Biochemist: What surface does this antibody Fv cover on its target, a DUF4189 domain-containing protein from Acaryochloris?

Structural biologist: A tyrosine-rich stretch of β-strand and a neighboring helix bearing aromatic and charged side chains. All the structures and binding outcomes here are computed, not measured.

Biochemist: The target sequence is: MFHSKISQVLIATMFSVPAVGLVGAQNALANANYGAMAYSVSTGSHGYSYDYTTPQEATNVAIRFCEKYAKTGDCKSLVVFKNGCGALARASDYSAGSGWGVDRATAESYALQSCQKYGPNCKVVSWVCTSR

The starting Fv is: VH: EVKLHQSGAELVNPGASVKISCKAPGYTYKSDFIEWVKQRPGHGLEWIGEIYPSSGDINYNEKFKDKATFTADTSSNTAYMQLSSLTSDDSAVYYCAKHPADYWGQGTTVTVSS VL: DIELTQSPSSMYASLGERVTITCKASQDYHGYLNWFQQKPGKSPKTLIYHASKLDDGVPSRFSGSGSGQDYSLIISSLEFEDMGIYYCLQADHRTDTFGGGTKLELK

In silico complex, binder last:
């Protein structure tokens, strides 16, 4: 019954971002710093987002993008990040890992390390970076 | 067989608005995107944007954000695209499609008279 | 942002010929790459999604390959019904981008 495939817990750093409620619109672009990556273990489909102002919005967009192709309802966020890059790796049995870092190489390295704990023949399938 | 059905052809004056419907009988839009695409004669396909009917979330191609407005009525399984301030450049066939473009509507021809 | 360059813009080919149509992205971007066919007078139809996965009901003579910036659609043996215009599309988290299209005509 249980899938055995594992969504990897990732190092998501939640930063204190200045509140935008009373600041008005002039700072909207300066606050677009979050990204996320989502994955469907049943289909191997993925989704991503970057340059969103909140981690919740980034997560929701990544999941919706993932579901556009998976169509299963099982897409889950594997990583949320800020001011950097995120990556997703997938094993041949569709288990997966994720990671983030200050640059693509770091994010991909962490994603592969995470994926290798759970499945064989891991490959990076996607990466994205915020614009900062 | 599931098909998207679009409203009929429109002949309209410059400056007018038109609203195109896209209905998918036999299922709901709750978990799907609906995509809108433009095709002018002698030109290729151009992505206008998409709507996620259950949440109302919308992504517009920046080129069309001041031209197109998407809405949806989940109770009738119908999505709508309104085109405003029509010019001759808006004369085209407009398609809707079910994500990920598995099924396309038959197209709606909009002709803006001179 | 992403631009897709499709090549060739048009071509003639004979029945039974192997046909290759290419799509080159302006940068290495990580969305989905899809292929569509539009026969004369008809709506577009999905052929391939995610670079190489055939949509249901698409004949096995169609295949797709590529990654990063370079993608190809291949028809292994052209049939009469394959006439039309072929488009690639790159999907991203907020926007999609079509290639310019390739018109395929039988010789």
């Amino acid at each position: 019954m249980f899938h055995s495939k594992i969504s990897q817990v990732l190092i998501a750093t939640m930063f204190s971002v200045p509140a935008v409620g009373l600041v008005g619109a002039q700072n909207a672009l300066a606050n677009a710093n979050y990204g996320a990556m989502a994955y469907s273990v049943s289909t191997g489909s993925h989704g991503y987002s970057y340059d969103y102002t909140t981690p919740q919005e980034a997560t929701n967009v990544a999941i919706r993008f993932c579901e556009k192709y998976a169509k299963t309802g099982d897409c889950k966020s594997l990583v949320v990040f800020k001011n950097g890059c995120g990556a997703l790796a997938r094993a041949s049995d569709y288990s997966a890992g994720s990671g983030w870092g200050v640059d693509r190489a770091t994010a991909e390295s962490y994603a592969l390390q995470s994926c290798q704990k759970y499945g064989p023949n891991c490959k990076v399938v996607s990466w994205v970076c915020t614009s900062r | 067989e599931v098909k998207l059905h679009q409203s009929g052809a429109e002949l309209v004056n410059p400056g007018a608005s038109v609203k195109i419907s896209c209905k998918a009988p036999g299922y709901t839009y709750k978990s799907d995107f609906i995509e809108w695409v433009k095709q002018r004669p002698g030109h290729g396909l151009e992505w206008i944007g998409e709507i996620y009917p259950s949440s109302g979330d919308i992504n517009y191609n920046e080129k069309f954000k001041d031209k197109a407005t998407f809405t949806a009525d989940t109770s009738s399984n119908t999505a709508y695209m309104q085109l405003s301030s029509l010019t001759s450049d808006d004369s085209a066939v407009y398609y809707c499609a079910k994500h990920p473009a598995d099924y396309w509507g038959q197209g709606t021809t909009v002709t803006v008279s001179s | 942002d992403i631009e897709l360059t499709q090549s060739p813009s048009s071509m003639y080919a004979s029945l039974g010929e192997r046909v290759t149509i290419t799509c080159k992205a302006s940068q290495d971007y990580h969305g989905y790459l899809n292929w569509f066919q539009q026969k004369p007078g008809k709506s577009p139809k999905t052929l391939i999604y995610h670079a190489s996965k055939l949509d249901d009901g698409v004949p096995s003579r169609f295949s797709g390959s590529g990654s990063g910036q370079d993608y190809s659609l291949i028809i292994s043996s052209l049939e009469f019904e394959d006439m039309g215009i072929y488009y690639c599309l790159q999907a991203d988290h907020r926007t999609d981008t079509f290639g310019g299209g390739t018109k395929l005509e039988l010789k």

Numbering is sequential along each chain. HC and LC mark the antibody's heavy and light chains, and unmarked residues belong to the target.

The first candidate is HC E35->G, in CDR-H1, where the glutamate forms a salt bridge with K68. Is it a weaker or stronger partner?

Structural biologist: Stronger, the prediction says, so it becomes the parent. Glycine makes no lasting contact, and LC D96 also loses its bridge to K68, while LC Y32 gains a hydrogen bond to H46. Perhaps the lysine had more acids around it than it could use.

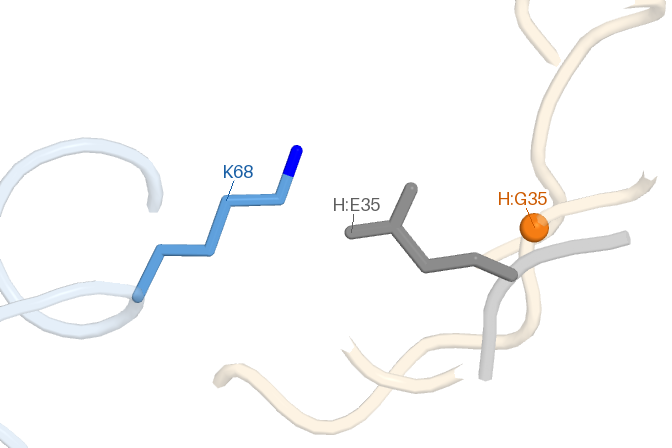
HC E35->G beside K68, with the old side chain gray, the new residue orange and the target blue. Each close-up shows one of several predicted models, with close polar atoms joined by dashes; the text follows the consensus of the predictions, so the two can differ.

Biochemist: In HC F33->Y/LC Y32->L, the phenylalanine rests on K68, and the CDR-L1 tyrosine hydrogen-bonds to H46 and lies against H46, F65 and Y69. Harmful or helpful?

Structural biologist: Very harmful in the prediction, which yields no reliable binding arrangement. I suspect leucine, which has neither ring nor hydroxyl, but the two replacements are not separated.

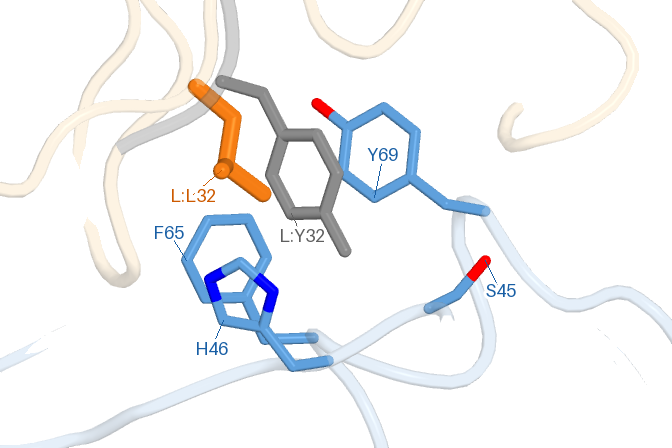
LC Y32->L with S45, H46, F65 and Y69.

Biochemist: Take LC K53->M/LC H93->W. The CDR-L2 lysine hydrogen-bonds to the T43 backbone, and the CDR-L3 histidine sits against Y48, S49, Y50, Y52 and F65. How does this compare with the parent?

Structural biologist: Its predicted binding falls far behind. Methionine only grazes the target. Tryptophan reaches V61 as well, but LC D92 loses a hydrogen bond to Y50 and LC R94 slips off Y52. The bigger ring may displace its neighbors, though the lost lysine bond could also matter.

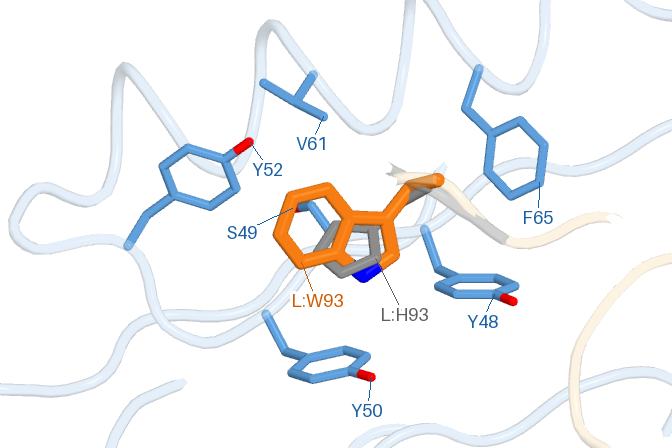
LC H93->W with Y48, S49, Y50, Y52, V61 and F65.

Biochemist: With HC H99->T/LC D92->Y, the CDR-H3 histidine only brushes K68, while the CDR-L3 aspartate hydrogen-bonds to Y48 and Y50. Would this hurt the grip?

Structural biologist: Yes, predicted binding weakens severely, and no trustworthy pose emerges. A short carboxylate is a good acceptor for tyrosine hydroxyls, so exchanging it for a bulky ring is the likelier culprit.

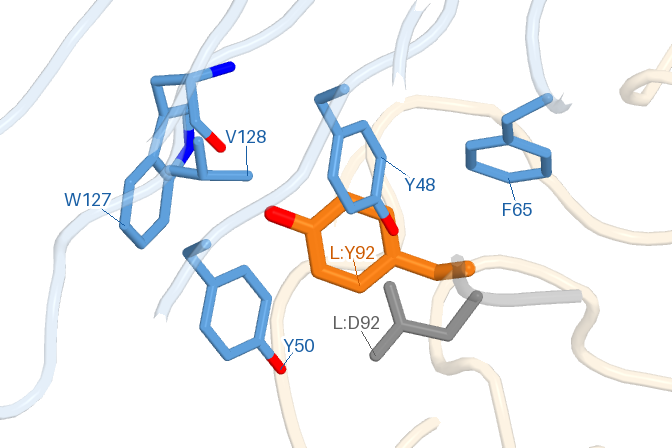
LC D92->Y, laid onto the parent's pose, with Y48, Y50, F65, W127 and V128.

Biochemist: Consider LC A91->L/LC H93->P, both in CDR-L3. The alanine lightly touches Y48, F65 and Y69, and the histidine lies between the strand tyrosines and F65. Is affinity gained or lost?

Structural biologist: Predicted affinity is lost. Leucine presses on F65 and Y69, and proline keeps Y48, Y50 and F65, but LC N34 loses its hydrogen bond to Y69. Leucine may crowd the helix, although this pair alone cannot assign blame.

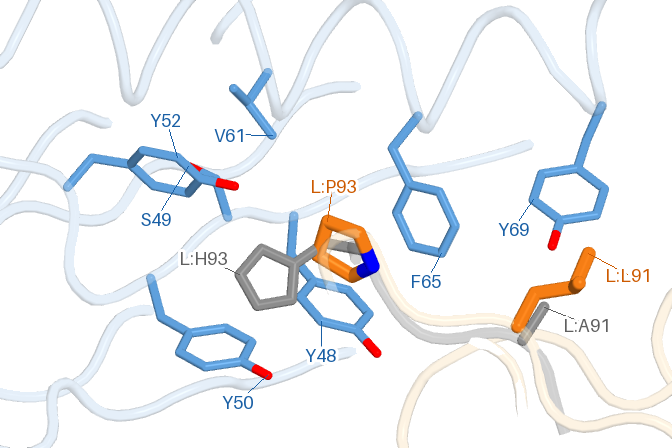
LC A91->L/LC H93->P with Y48, Y50, F65, Y69 and nearby target residues.

Biochemist: What about HC F33->Y/LC N34->D? The phenylalanine contacts K68, and the CDR-L1 asparagine hydrogen-bonds to Y69. Would you expect a looser hold?

Structural biologist: Yes, the modelled hold loosens. Both contacts survive, and LC D96 regains its bridge to K68, so the contacts don't explain it. Partly burying a new charge beside Y69 is one possible cost.

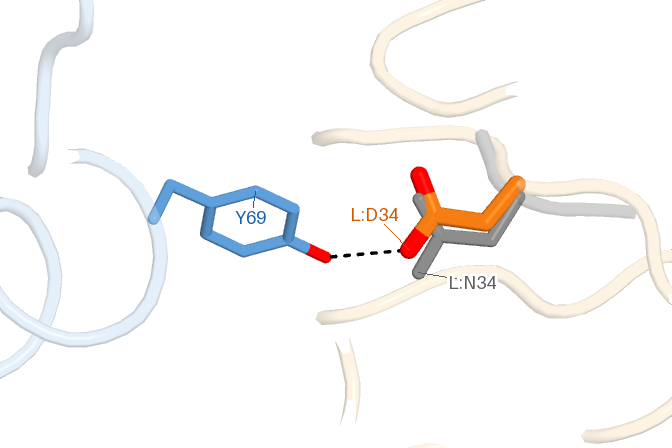
LC N34->D beside Y69.

Biochemist: LC Y29->R replaces a CDR-L1 tyrosine with no persistent target contact. Weaker partner or stronger?

Structural biologist: Much weaker, as computed. Arginine hydrogen-bonds to Y48, but LC D28 loses a salt bridge with R104, and LC H30 moves off W127 and V128. In this parent, the new bond seems to come at the expense of the surrounding loop.

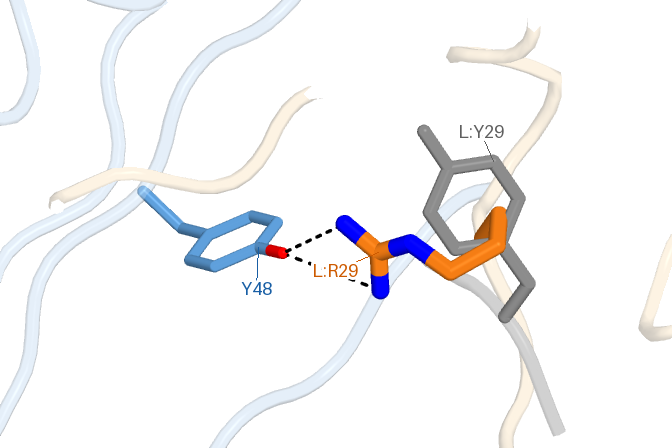
LC Y29->R beside Y48, with the parent laid onto the new pose.

Biochemist: Now HC Y29->N/LC H93->P. The CDR-H1 tyrosine has no stable contact, and the histidine again touches Y48, S49, Y50, Y52 and F65. Does this harm or help the complex?

Structural biologist: It is predicted to help, and this is the new parent. Asparagine makes no steady contact either. Proline nestles against Y48, Y50 and F65, while LC A91 settles onto F65 and LC D92 onto Y50. Its compact ring may suit that aromatic hollow and stiffen the loop. That casts suspicion on the earlier leucine, though proline is never tested alone.

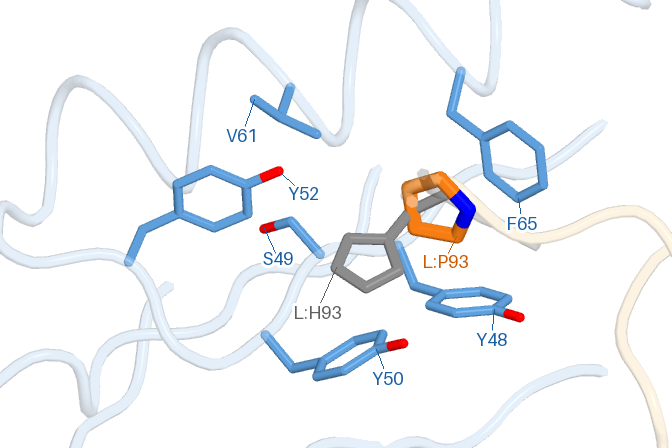
LC H93->P with Y48, S49, Y50, Y52, V61 and F65.

Biochemist: In LC N34->H/LC D92->H, the asparagine hydrogen-bonds to Y69, and the aspartate to Y48 and Y50. How does it stack up against the parent?

Structural biologist: Far behind in predicted binding. LC H34 touches Y69 without a hydrogen bond, and LC H92 bonds only to Y48. Both rings are larger than what they replace, so crowding could add to the cost of the missing bonds.

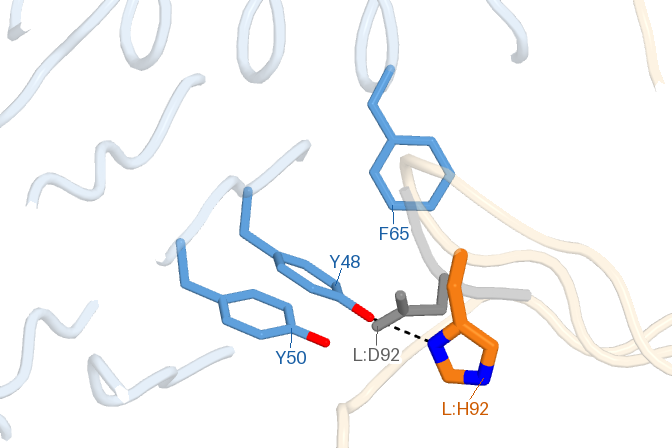
LC D92->H with Y48, Y50 and F65.

Biochemist: Next is HC S54->K/LC A91->E. The CDR-H2 serine makes no regular contact, and the alanine leans on F65. Would the grip suffer?

Structural biologist: No, predicted binding holds about steady, and the parent stays. Lysine finds no partner. Glutamate keeps the F65 contact and hydrogen-bonds to Y69, while LC N34 gives up that bond. It looks like an even trade, and suggests that size alone does not rule out a residue at LC 91.

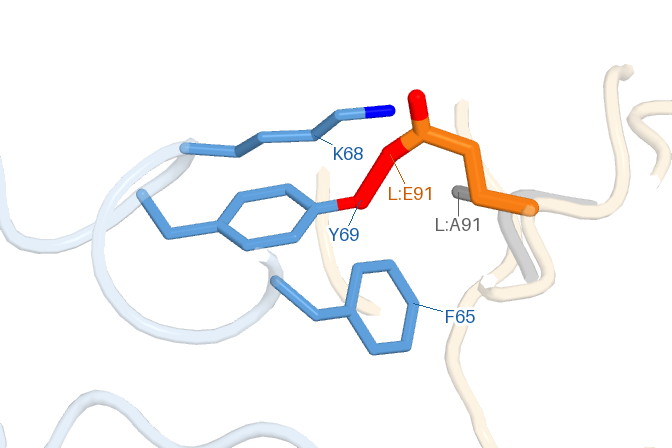
LC A91->E with F65, K68 and Y69.

Biochemist: For HC F33->L/LC Y32->W, the phenylalanine meets K68, and the tyrosine bonds to the H46 backbone while touching H46, F65 and Y69. Does affinity rise or fall?

Structural biologist: Computed affinity falls. Leucine still meets K68, and tryptophan keeps the backbone bond while lying against Y48, F65 and Y69. However, HC Y52 loses K68 and HC P100 loses Y69. The wider ring may nudge the helix away from the heavy chain, though leucine could contribute.

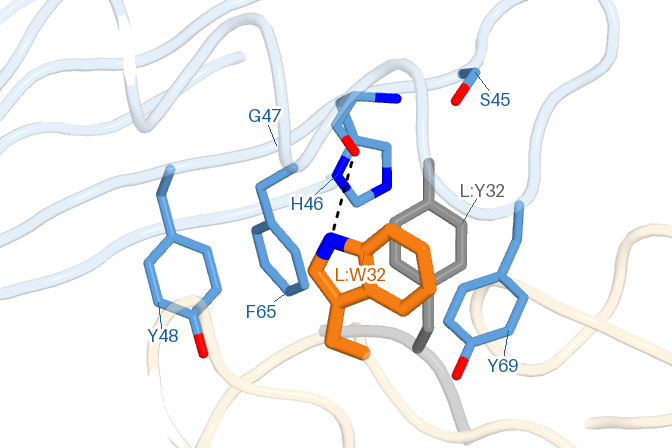
LC Y32->W with S45, H46, G47, Y48, F65 and Y69.

Biochemist: HC F33->N on its own removes the ring resting on K68. Should that loosen the hold?

Structural biologist: No, the predicted hold is essentially unchanged, and the parent is retained. Asparagine touches K68 too. A ring is apparently unnecessary here, which points toward the light-chain replacements in the earlier pairs involving HC F33.

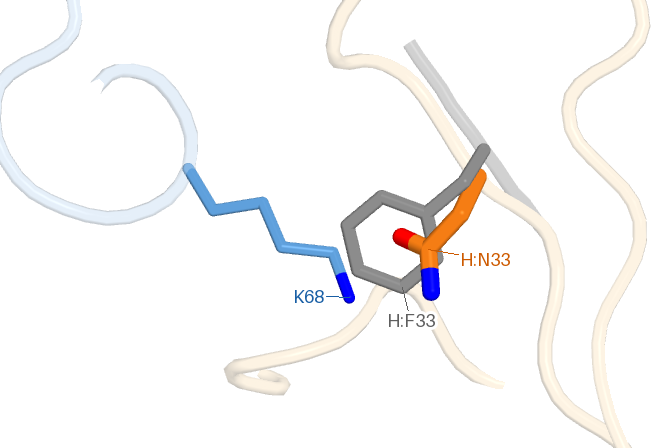
HC F33->N beside K68.

Biochemist: Then LC Y29->R/LC R94->K. In this parent the tyrosine skims Y48, and the CDR-L3 arginine bonds to the backbone of Y50 and D51 and lies on Y52. A weaker or stronger partner?

Structural biologist: Stronger, the model indicates, and it takes over as parent. LC R29 hydrogen-bonds to Y48. Lysine keeps the Y50 backbone bond and lies along Y50 and Y52. LC D28 gains contact with W127 and the HC A101 backbone bonds to K71, although LC N34 releases Y69. The same arginine lowered predicted binding earlier, so its effect seems to depend on context, perhaps on the lysine or the proline now in CDR-L3.

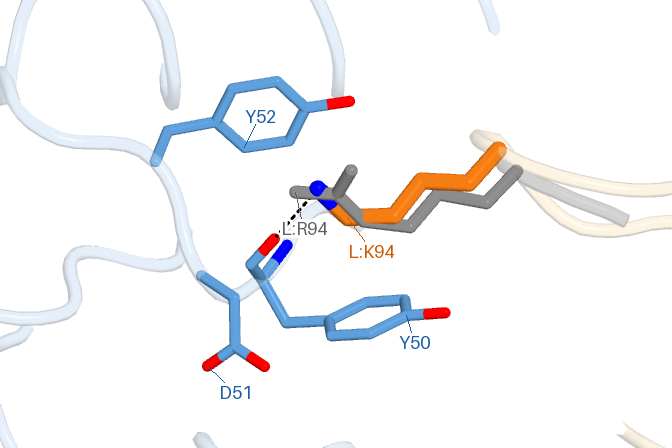
LC R94->K with Y50, D51 and Y52.

Biochemist: With LC H50->Y/LC P93->F, the CDR-L2 histidine touches Y69, and the proline touches Y48, Y50 and F65. Helpful or harmful?

Structural biologist: Strongly harmful, by the prediction. The new tyrosine bonds to H46 instead, and phenylalanine extends to S49, Y52 and V61. Elsewhere, links to K68, K71 and R104 disappear. As with tryptophan, a large ring at LC 93 may gain local contacts while unseating the rest, though neither is tested alone.

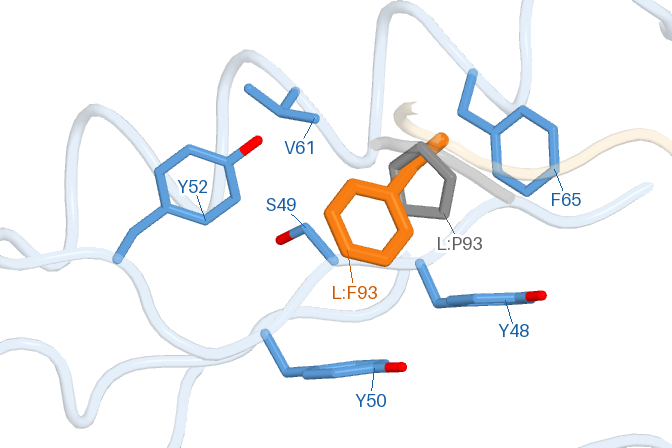
LC P93->F with Y48, S49, Y50, Y52, V61 and F65.

Biochemist: HC F33->D/HC H99->F changes a ring that contacts K68 and a histidine that just grazes it. Where does it stand against the parent?

Structural biologist: Roughly level in predicted binding, so it is not carried forward. Aspartate forms a salt bridge with K68, and the new phenylalanine stays marginal. The K71 bond and the LC R29 bond to Y48 are lost. Once more, an extra acid near K68 brings no evident net benefit.

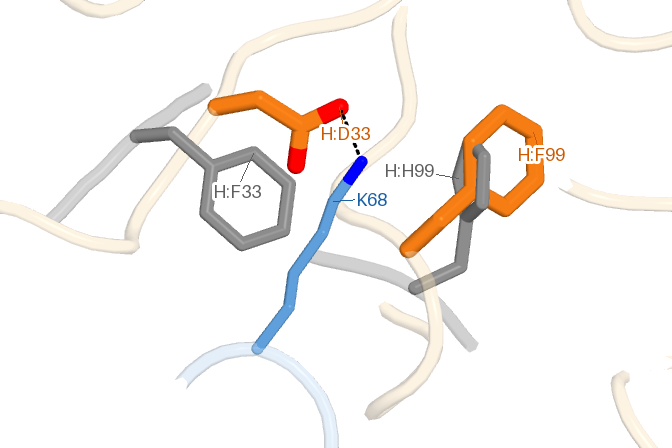
HC F33->D/HC H99->F beside K68.

Biochemist: In HC E50->D/LC D92->S, the CDR-H2 glutamate has a salt bridge with K68, and the aspartate bonds to Y48 and Y50. Would this damage the grip?

Structural biologist: Yes, modelled binding weakens greatly. The shorter HC D50 hardly reaches K68, and serine loses the bonds to both tyrosines. LC D96 picks up K68, apparently without compensating. Either replacement may simply be too short for its partners.

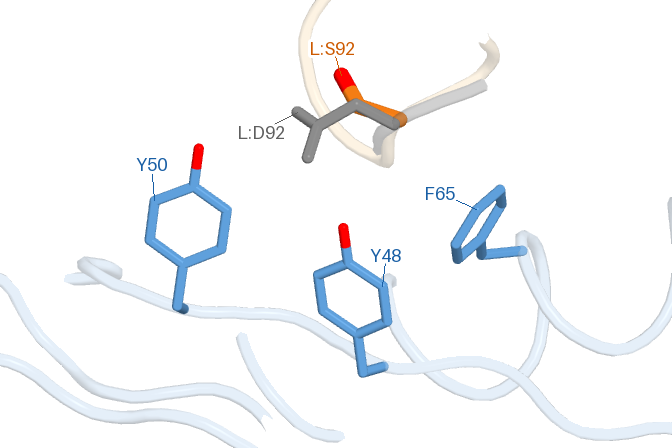
LC D92->S with Y48, Y50 and F65.

Biochemist: LC K94->I replaces the lysine that bonds to the Y50 backbone and lies along Y50 and Y52. Does it gain or lose affinity?

Structural biologist: It loses a great deal of predicted affinity, so the parent stands. Isoleucine touches only Y50, and more distant links to H46, K71 and R104 vanish. Lysine and arginine both offer a long stem for Y52 and a hydrogen-bonding tip, and branched, nonpolar isoleucine offers neither.

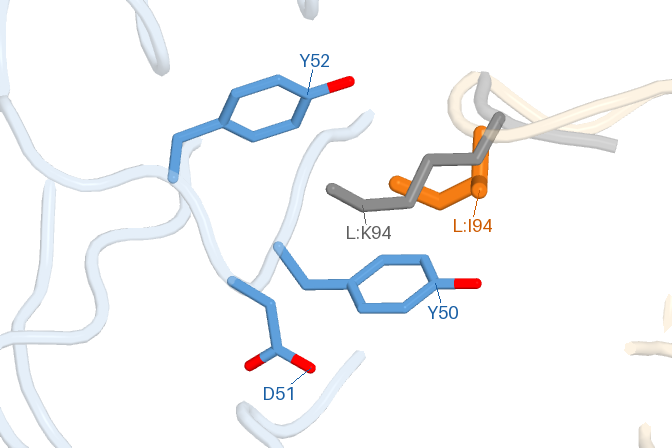
LC K94->I with Y50, D51 and Y52.

Biochemist: Which design comes out best overall?

Structural biologist: The one carrying HC Y29->N/HC E35->G/LC Y29->R/LC H93->P/LC R94->K. Its predicted binding is far better than the starting design's, and its interface is modelled with confidence.

Its sequence is: VH: EVKLHQSGAELVNPGASVKISCKAPGYTNKSDFIGWVKQRPGHGLEWIGEIYPSSGDINYNEKFKDKATFTADTSSNTAYMQLSSLTSDDSAVYYCAKHPADYWGQGTTVTVSS VL: DIELTQSPSSMYASLGERVTITCKASQDRHGYLNWFQQKPGKSPKTLIYHASKLDDGVPSRFSGSGSGQDYSLIISSLEFEDMGIYYCLQADPKTDTFGGGTKLELK

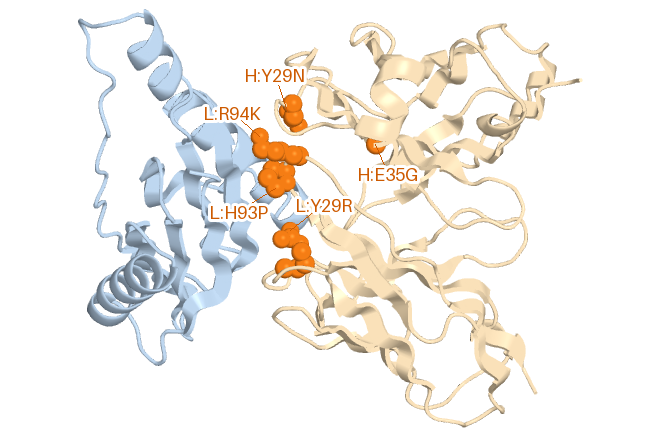
The final complex, with the target pale blue, the binder pale orange and the side chains that differ from the start as orange spheres.

Biochemist: So what does this target want from a binder?

Structural biologist: The predictions favor a light chain fitted closely to the aromatic patch. That means tyrosine at LC 32 against H46, F65 and Y69, aspartate at LC 92 for Y48 and Y50, compact proline at LC 93, and a long hydrogen-bond donor such as lysine at LC 94. LC D28 and LC H30 secure the edge at R104 and W127, and arginine at LC 29 is favored only in the later context.

On the helix, they favor keeping HC E50 on K68 and HC D57 on R64, with glycine at HC 35 and some freedom at HC 33. Extra acids around K68 show no advantage. They disfavor isoleucine at LC 94 and, on evidence from paired replacements, large rings at LC 93 or substitutes for LC Y32, LC N34 and LC D92. Above all, avoid gaining a local contact at the cost of established ones nearby.